# Side-chain replacements in a minibinder against a HicB-like antitoxin

The starting design is a helical minibinder of 86 residues, set against a HicB-like antitoxin domain-containing protein.

Target sequence: MEVLGICYSFTMKVLNYTVYLQKAPDGGYVVSAPALAGCVTQGESRQEALEMIKDAISVYIASLKKHGENIPTDTAEIEKVSVSV

Starting binder: MREELVELLDELERQVRRPDLDIRRIKRILSRMMRAVERLAEENGNDDIRQQIYTLDEYFDYYTDAGALRRRFKFTIEILRRQLKE

Computed backbone of the complex, before any changes:
């Protein structure tokens, strides 16, 4: 990971994506990135699901670059609404 | 067509569960799945499935460890199976 010190880490480009976690029926978590169609994975814990989606996003973006496609920007917004039942 | 994708997904799952991964065979299965997806009607679900197959193929450029590959394939196969049932 880290080789020659801290400084070169600051030059890496960082993209941010909103992700959506859902508890799966069999335990664990399904996680998706709404801005990236089909970018979905899962993990047996919240932490694993987040690690898996970070990997999936990175690979998804690499595939977009390889195929000459635009990289979508994160336009997702999360909102909670209250309803009477 | 959906039947063809389900059969290919079953074969992919069998290959991923083997102790020794046959990378060439897995890549052939992924190629067949891609062609099968291209024959489906155009919908938002087809874009999702197409991108998921691309991601599986791209994992080979990032991972050589069979455990890491197998785990990522397992998760994606489970998701694809649910989508194909819908």
């Amino acid at each position: 990971m880290e080789v020659l010190g801290i400084c070169y880490s600051f030059t890496m480009k960082v993209l941010n994506y909103t992700v959506y976690l859902q508890k799966a029926p069999d335990g664990g978590y399904v996680v998706s990135a709404p801005a990236l169609a089909g970018c979905v994975t899962q993990g047996e814990s919240r932490q694993e699901a987040l690690e898996m989606i970070k990997d999936a996003i990175s690979v998804y973006i690499a595939s977009l670059k390889k195929h000459g496609e635009n990289i979508p920007t994160d336009t997702a917004e999360i909102e909670k609404v209250s309803v009477s039942v | 067509m959906r039947e063809e994708l389900v059969e290919l997904l079953d074969e992919l799952e069998r290959q991923v569960r083997r102790p020794d991964l046959d990378i060439r065979r897995i890549k052939r299965i992924l190629s067949r799945m891609m062609r099968a997806v291209e024959r489906l009607a155009e919908e938002n679900g087809n874009d999702d499935i197409r991108q998921q197959i691309y991601t599986l193929d791209e994992y080979f450029d990032y991972y050589t460890d069979a455990g890491a590959l197998r785990r990522r394939f397992k998760f994606t196969i489970e998701i694809l199976r649910r989508q194909l049932k819908e």

Binder helix 3 lies across target G38, V59, Y60 and H67, with salt bridges to target K66 and E69. Helix 4 covers target M52 and the strand from V40 to Q42. Below, residues belong to the binder unless labelled as the target's. All structures and changes in binding are computed, and none has been confirmed by measurement.

## 1. Candidate K74→R

The predicted effect of K74→R is neutral. Neither side chain keeps a steady target contact from this helix 4 position, and the charge is conserved. The starting design remains the current lead.

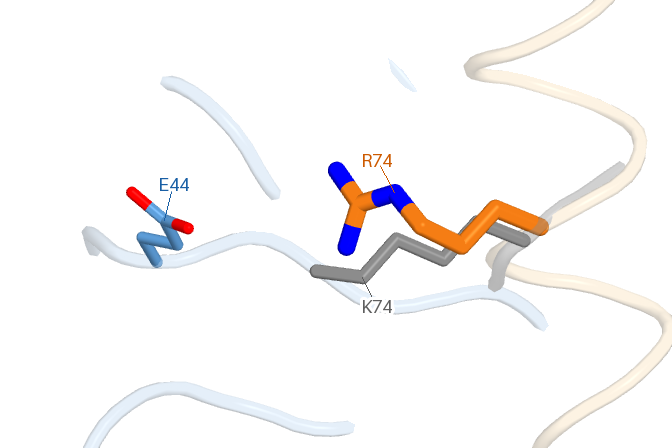
K74→R near target E44, with the old side chain gray, the new one orange and target residues blue. Dashes in these pictures mark polar contacts in a single prediction; only those that persist from model to model count as bonds in the text.

## 2. Candidate Y62→K

Y62→K leaves predicted binding about the same, and is not kept. This helix 3 position trades packing on target V59 for a salt bridge with target D55, while helix 4 loses contacts with target Q42, G43 and M52. Gains and losses may cancel.

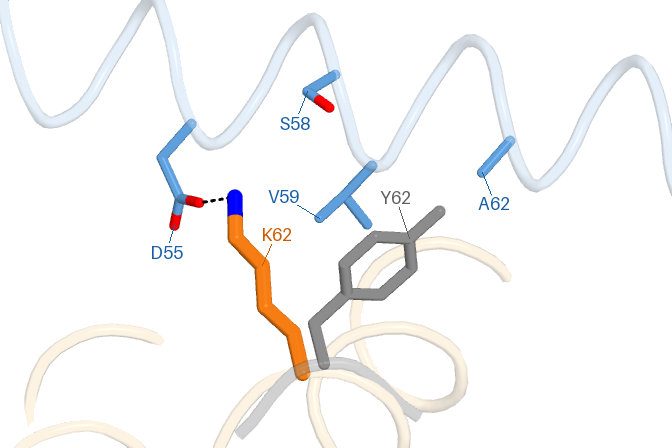
Y62→K with target D55, V59 and A62.

## 3. Candidate T55→V/E58→S/Y63→Q

For T55→V/E58→S/Y63→Q, the predicted effect is strongly negative. T55 and E58 normally flank target V59, E58 pairs with target K66, and loop residue Y63 hydrogen-bonds to target D55. No reliable complex emerges to show which change matters.

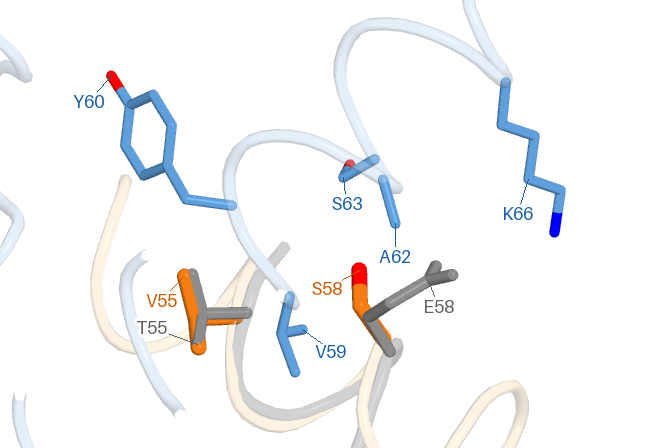
T55→V and E58→S with target V59, Y60 and K66.

## 4. Candidate D48→E/E58→K

D48→E/E58→K has a negative predicted effect, and the binder's placement becomes uncertain. A longer acid may disturb the hydrogen bond from D48 to the backbone of target G38, while K58 could repel target K66, the former partner of E58.

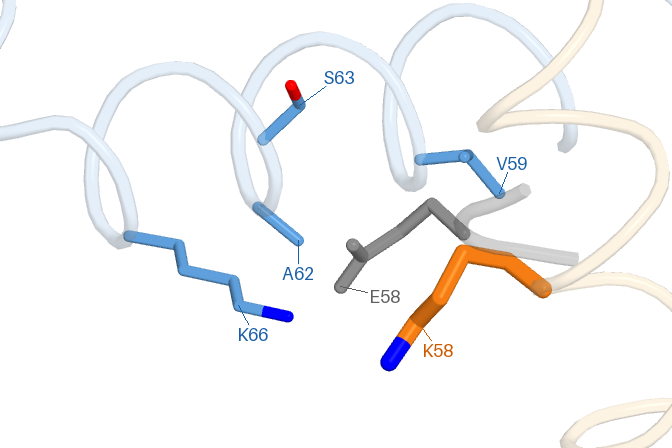
E58→K with target V59, S63 and K66.

## 5. Candidate R50→Y/E78→K

With R50→Y/E78→K, the predicted effect is negative. Tyrosine cannot reproduce the salt bridge from R50 to target E69, and lysine cannot accept a hydrogen bond from target Q42 as glutamate can. Without a dependable model, both explanations are tentative.

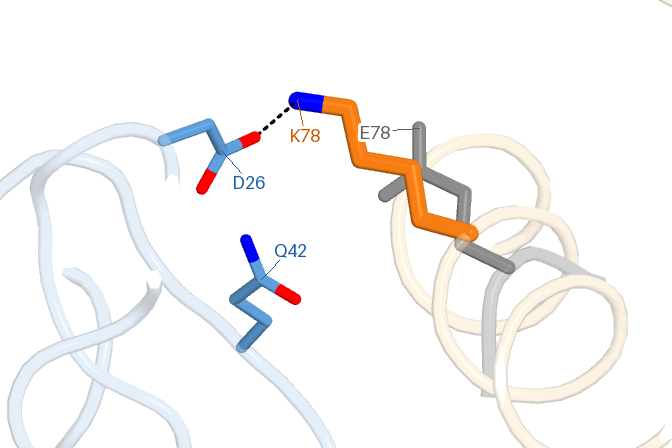
E78→K with target D26 and Q42.

## 6. Candidate A68→Y/F75→W

The predicted effect of A68→Y/F75→W is positive, making this the current lead. On helix 4, Y68 hydrogen-bonds to target D55, which alanine could not do, while R72 gives up its salt bridge there for hydrogen bonds to target T41 and the M52 backbone. W75 keeps target Q42 but loses phenylalanine's packing on target G43 and M52. The tyrosine's reach is a plausible benefit, though neither replacement is tested alone.

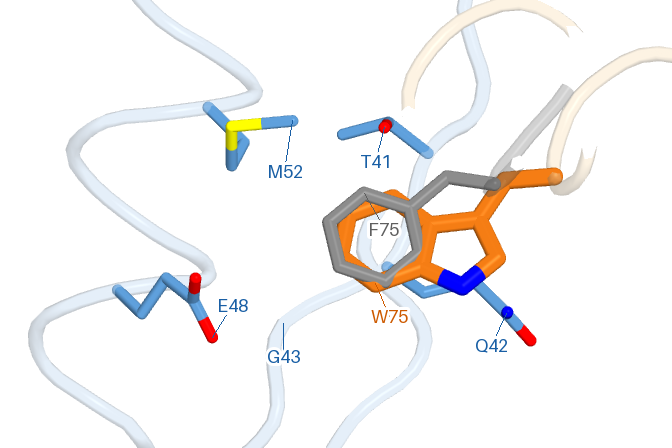
F75→W with target Q42, G43 and M52.

## 7. Candidate D48→Q/D61→R/I79→K

D48→Q/D61→R/I79→K is strongly negative in prediction, and yields no trustworthy arrangement. In the current lead, D48 rests on target A37 and G38, D61 pairs with target K66, and I79 packs on target V40. Charge repulsion at 61 and a charge against nonpolar surface at 79 are possible causes.

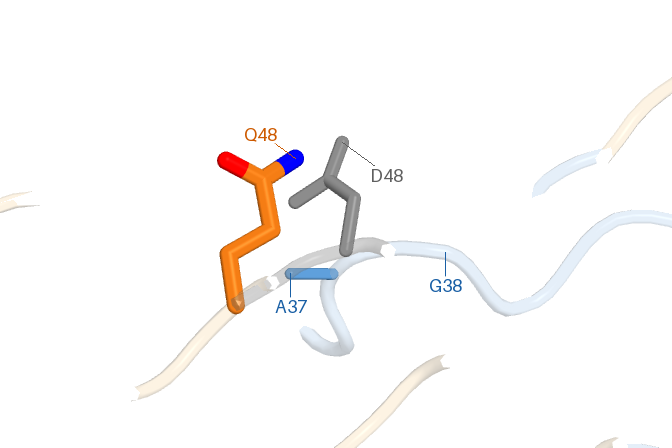
D48→Q with target A37 and G38.

## 8. Candidate Q51→H

Q51→H is neutral in its predicted effect and is set aside. On helix 3, histidine preserves glutamine's packing on target Y60 and hydrogen bond to target E69. Extra hydrogen bonds to target Y60 and the A37 backbone bring no evident advantage.

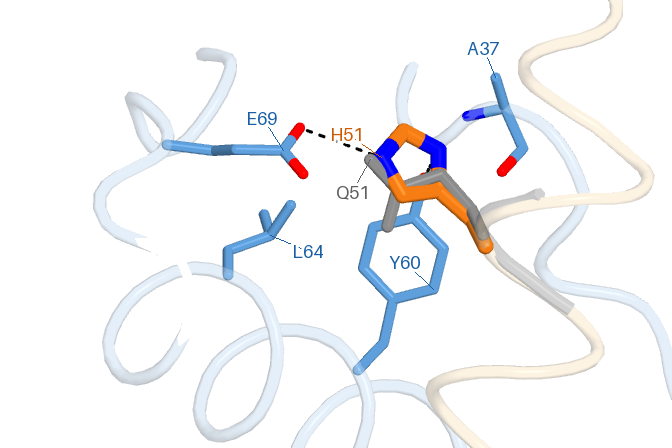
Q51→H with target A37, Y60 and E69.

## 9. Candidate Q52→K

Little predicted change follows Q52→K, so the current lead stands. Both side chains lie against target G38, suggesting that this helix 3 contact tolerates a charge, although D48 slips off target A37.

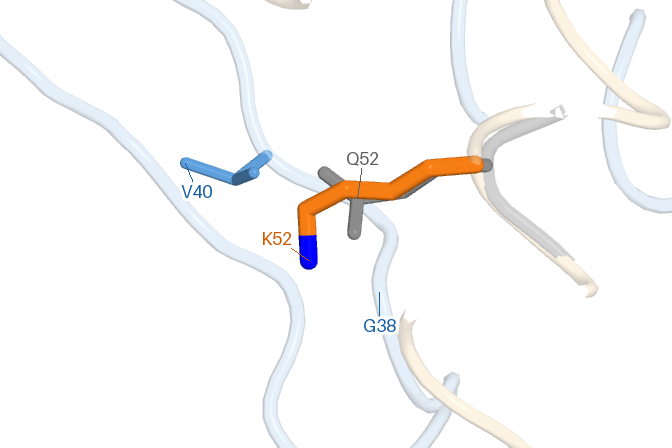
Q52→K with target G38 and V40.

## 10. Candidate R50→K/Y62→M

The predicted effect is negative for R50→K/Y62→M. Lysine retains the charge that faces target E69, while methionine removes the ring now resting on target A62. The ring is not an obvious culprit, since K62 was tolerated earlier, and the model is too uncertain to settle the cause.

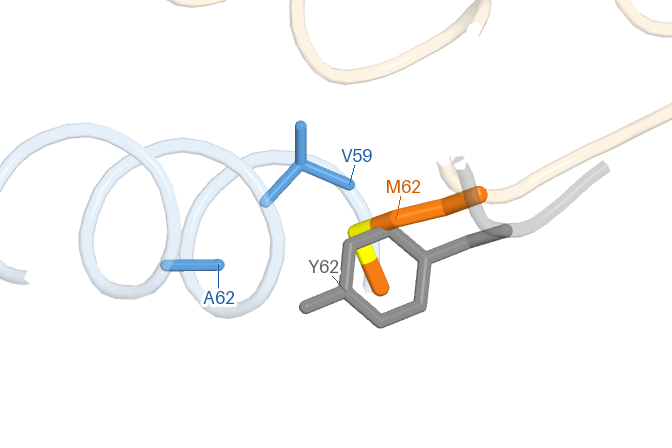
Y62→M with target V59 and A62.

## 11. Candidate Q51→H/E58→T/I79→L

Q51→H/E58→T/I79→L has a positive predicted effect and becomes the current lead. T58 preserves glutamate's packing on target V59, A62 and S63, while D57 takes over its salt bridge to target K66. H51 engages target Y60 and E69, Q52 gains a hydrogen bond to the target G38 backbone, and L79 only grazes target V40. Because Q51→H alone was neutral, the benefit probably involves the other replacements.

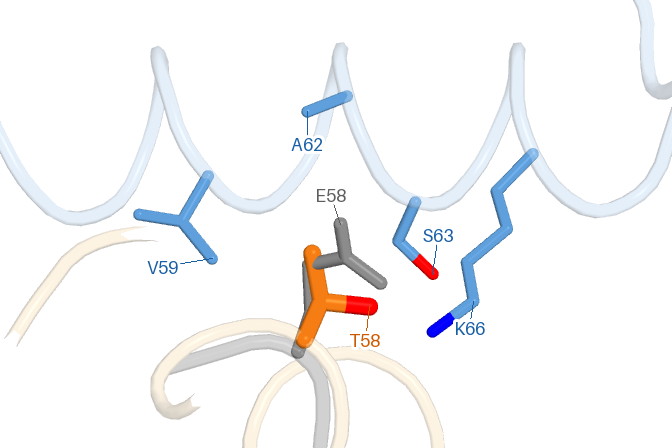
E58→T with target V59, A62, S63 and K66.

## 12. Candidate R72→V

For R72→V the predicted effect is positive, and valine is carried forward. Arginine's hydrogen bonds to target T41 and the M52 backbone disappear, and valine scarcely reaches M52, while Y63 gains packing on target D55. Removing a long, charged side chain may relieve crowding or the cost of burying it.

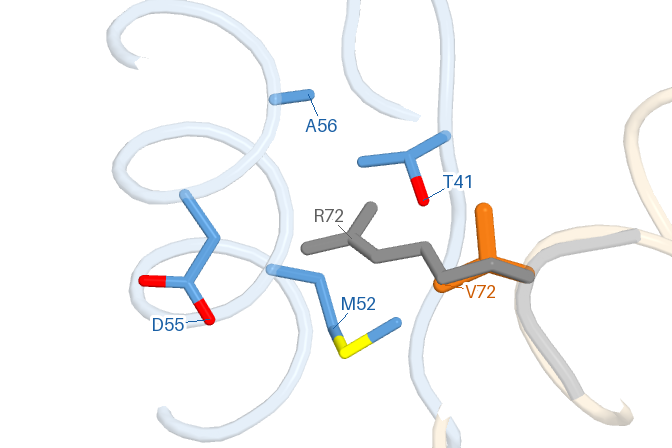
R72→V with target T41, M52 and D55.

## 13. Candidate L40→Y/Y54→R

L40→Y/Y54→R gives a neutral predicted effect and is not adopted. Position 40, on helix 2, stays clear of the target. R54 retains tyrosine's packing on target H67 and adds polar bonds to target S63 and E69, but H51 loses its hydrogen bond to that glutamate, perhaps offsetting the gain.

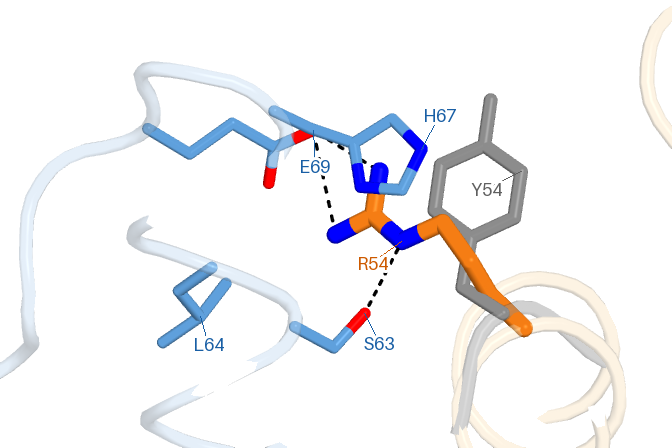
Y54→R with target S63, H67 and E69.

## 14. Candidate R50→K

On its own, R50→K makes no appreciable predicted difference, and arginine stays. The salt bridge to target E69 fades to a marginal contact, while W75 gains packing on target G43 and M52. A firm ion pair here appears dispensable.

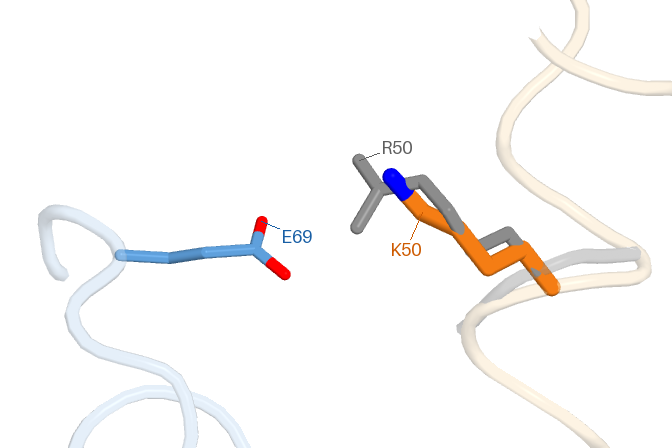
R50→K with target E69.

## 15. Candidate R50→K/K74→R

The predicted effect of R50→K/K74→R is neutral, leaving the current lead unchanged. K50 only brushes target E69 and R74 finds no steady partner, consistent with each replacement's behaviour alone.

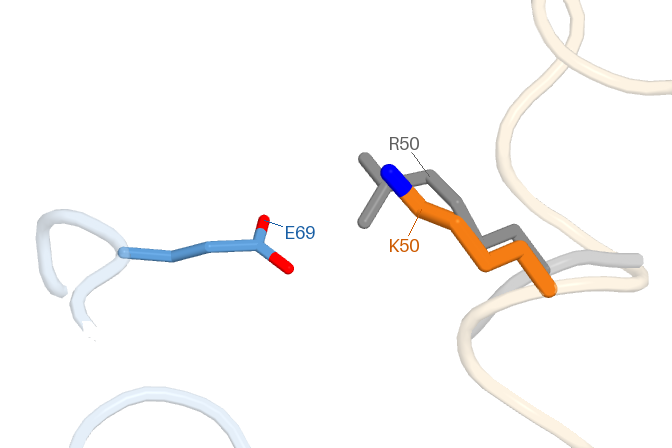
R50→K with target E69.

## 16. Candidate D61→R/Y62→L/V72→D

A strongly negative predicted effect accompanies D61→R/Y62→L/V72→D, with no credible docking. R61 reverses the charge facing target K66, L62 removes the ring on target A62, and D72 brings an acid near target M52 and D55. Candidate 7 also carries D61→R, which makes it suspect without isolating it.

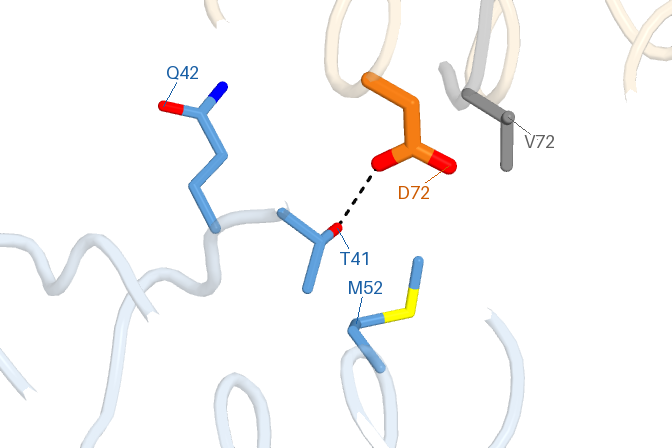
V72→D with target T41, Q42 and M52.

## 17. Candidate A36→I

A36→I is positive in its predicted effect and becomes the current lead. Neither residue contacts the target steadily from helix 2, and H51 loses its hydrogen bonds to target Y60 and E69. The contacts do not explain the gain; better packing within the binder is one possibility.

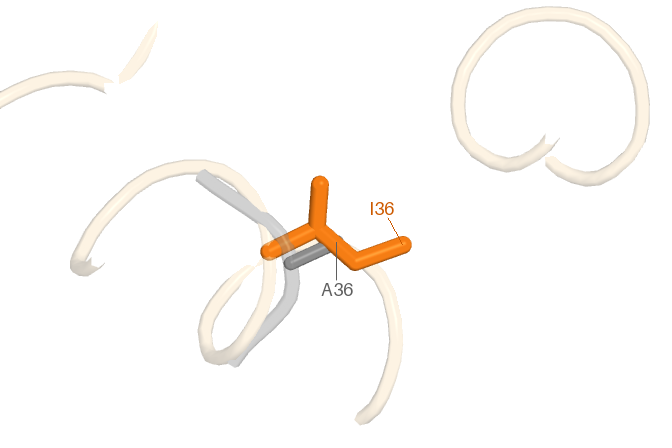
A36→I, with no target residue close enough to draw.

## 18. Candidate R50→N/Y54→N

With R50→N/Y54→N, the predicted effect is negative. N50 loses target E69, whereas N54 still touches target H67. H51 regains both hydrogen bonds, but Q52 loses its bond to the target G38 backbone. Two short, neutral side chains may cover this edge less well.

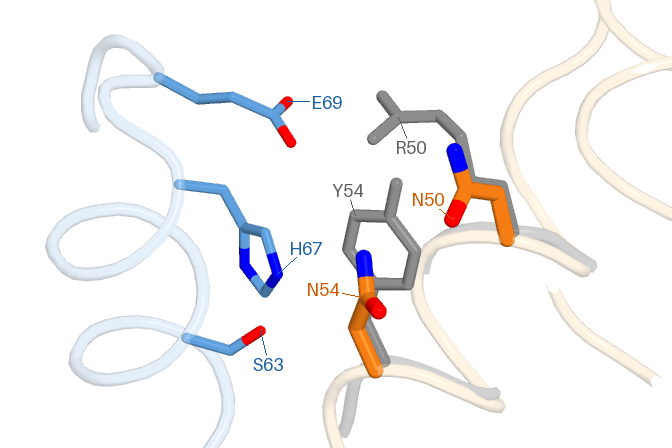
R50→N and Y54→N with target S63, H67 and E69.

## The final design and what the predictions favor

Candidate 17 is the best overall, carrying A36→I/Q51→H/E58→T/A68→Y/R72→V/F75→W/I79→L. Its interface is confidently modelled, and its predicted binding is far better than the starting design's.

Final binder: MREELVELLDELERQVRRPDLDIRRIKRILSRMMRIVERLAEENGNDDIRHQIYTLDTYFDYYTDAGYLRRVFKWTIELLRRQLKE

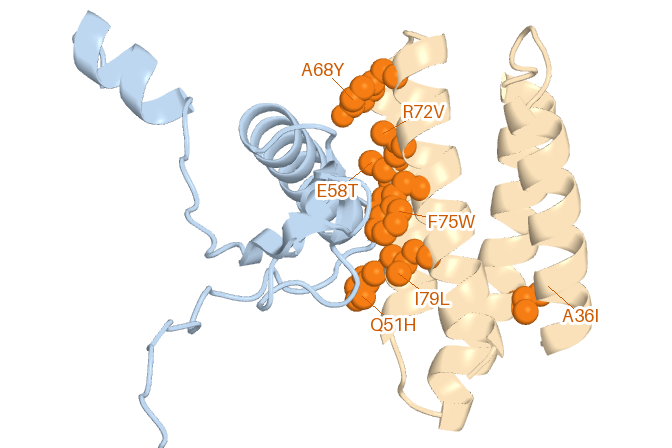
The final complex, target pale blue and binder pale orange, with side chains that differ from the start as orange spheres.

The predictions favor close packing around target V59 by T55, T58 and Y59, with acids at 57 and 61 facing target K66. D48 and Q52 cover target G38, H51 meets target Y60, and a long side chain at 54 lies on target H67. Position 50 accepts either arginine or lysine near target E69.

Further along, the favored designs present tyrosines at 63 and 68 to target D55, a small nonpolar residue at 72, an aromatic ring at 75 against target Q42, and an aliphatic residue at 79 against target V40. Isoleucine at 36 helps without touching the target.

Positive charge at 58 or 61, lysine at 79 and aspartate at 72 are best avoided, although each appears only in combination. Extra hydrogen bonds alone are a poor guide to predicted binding at this site.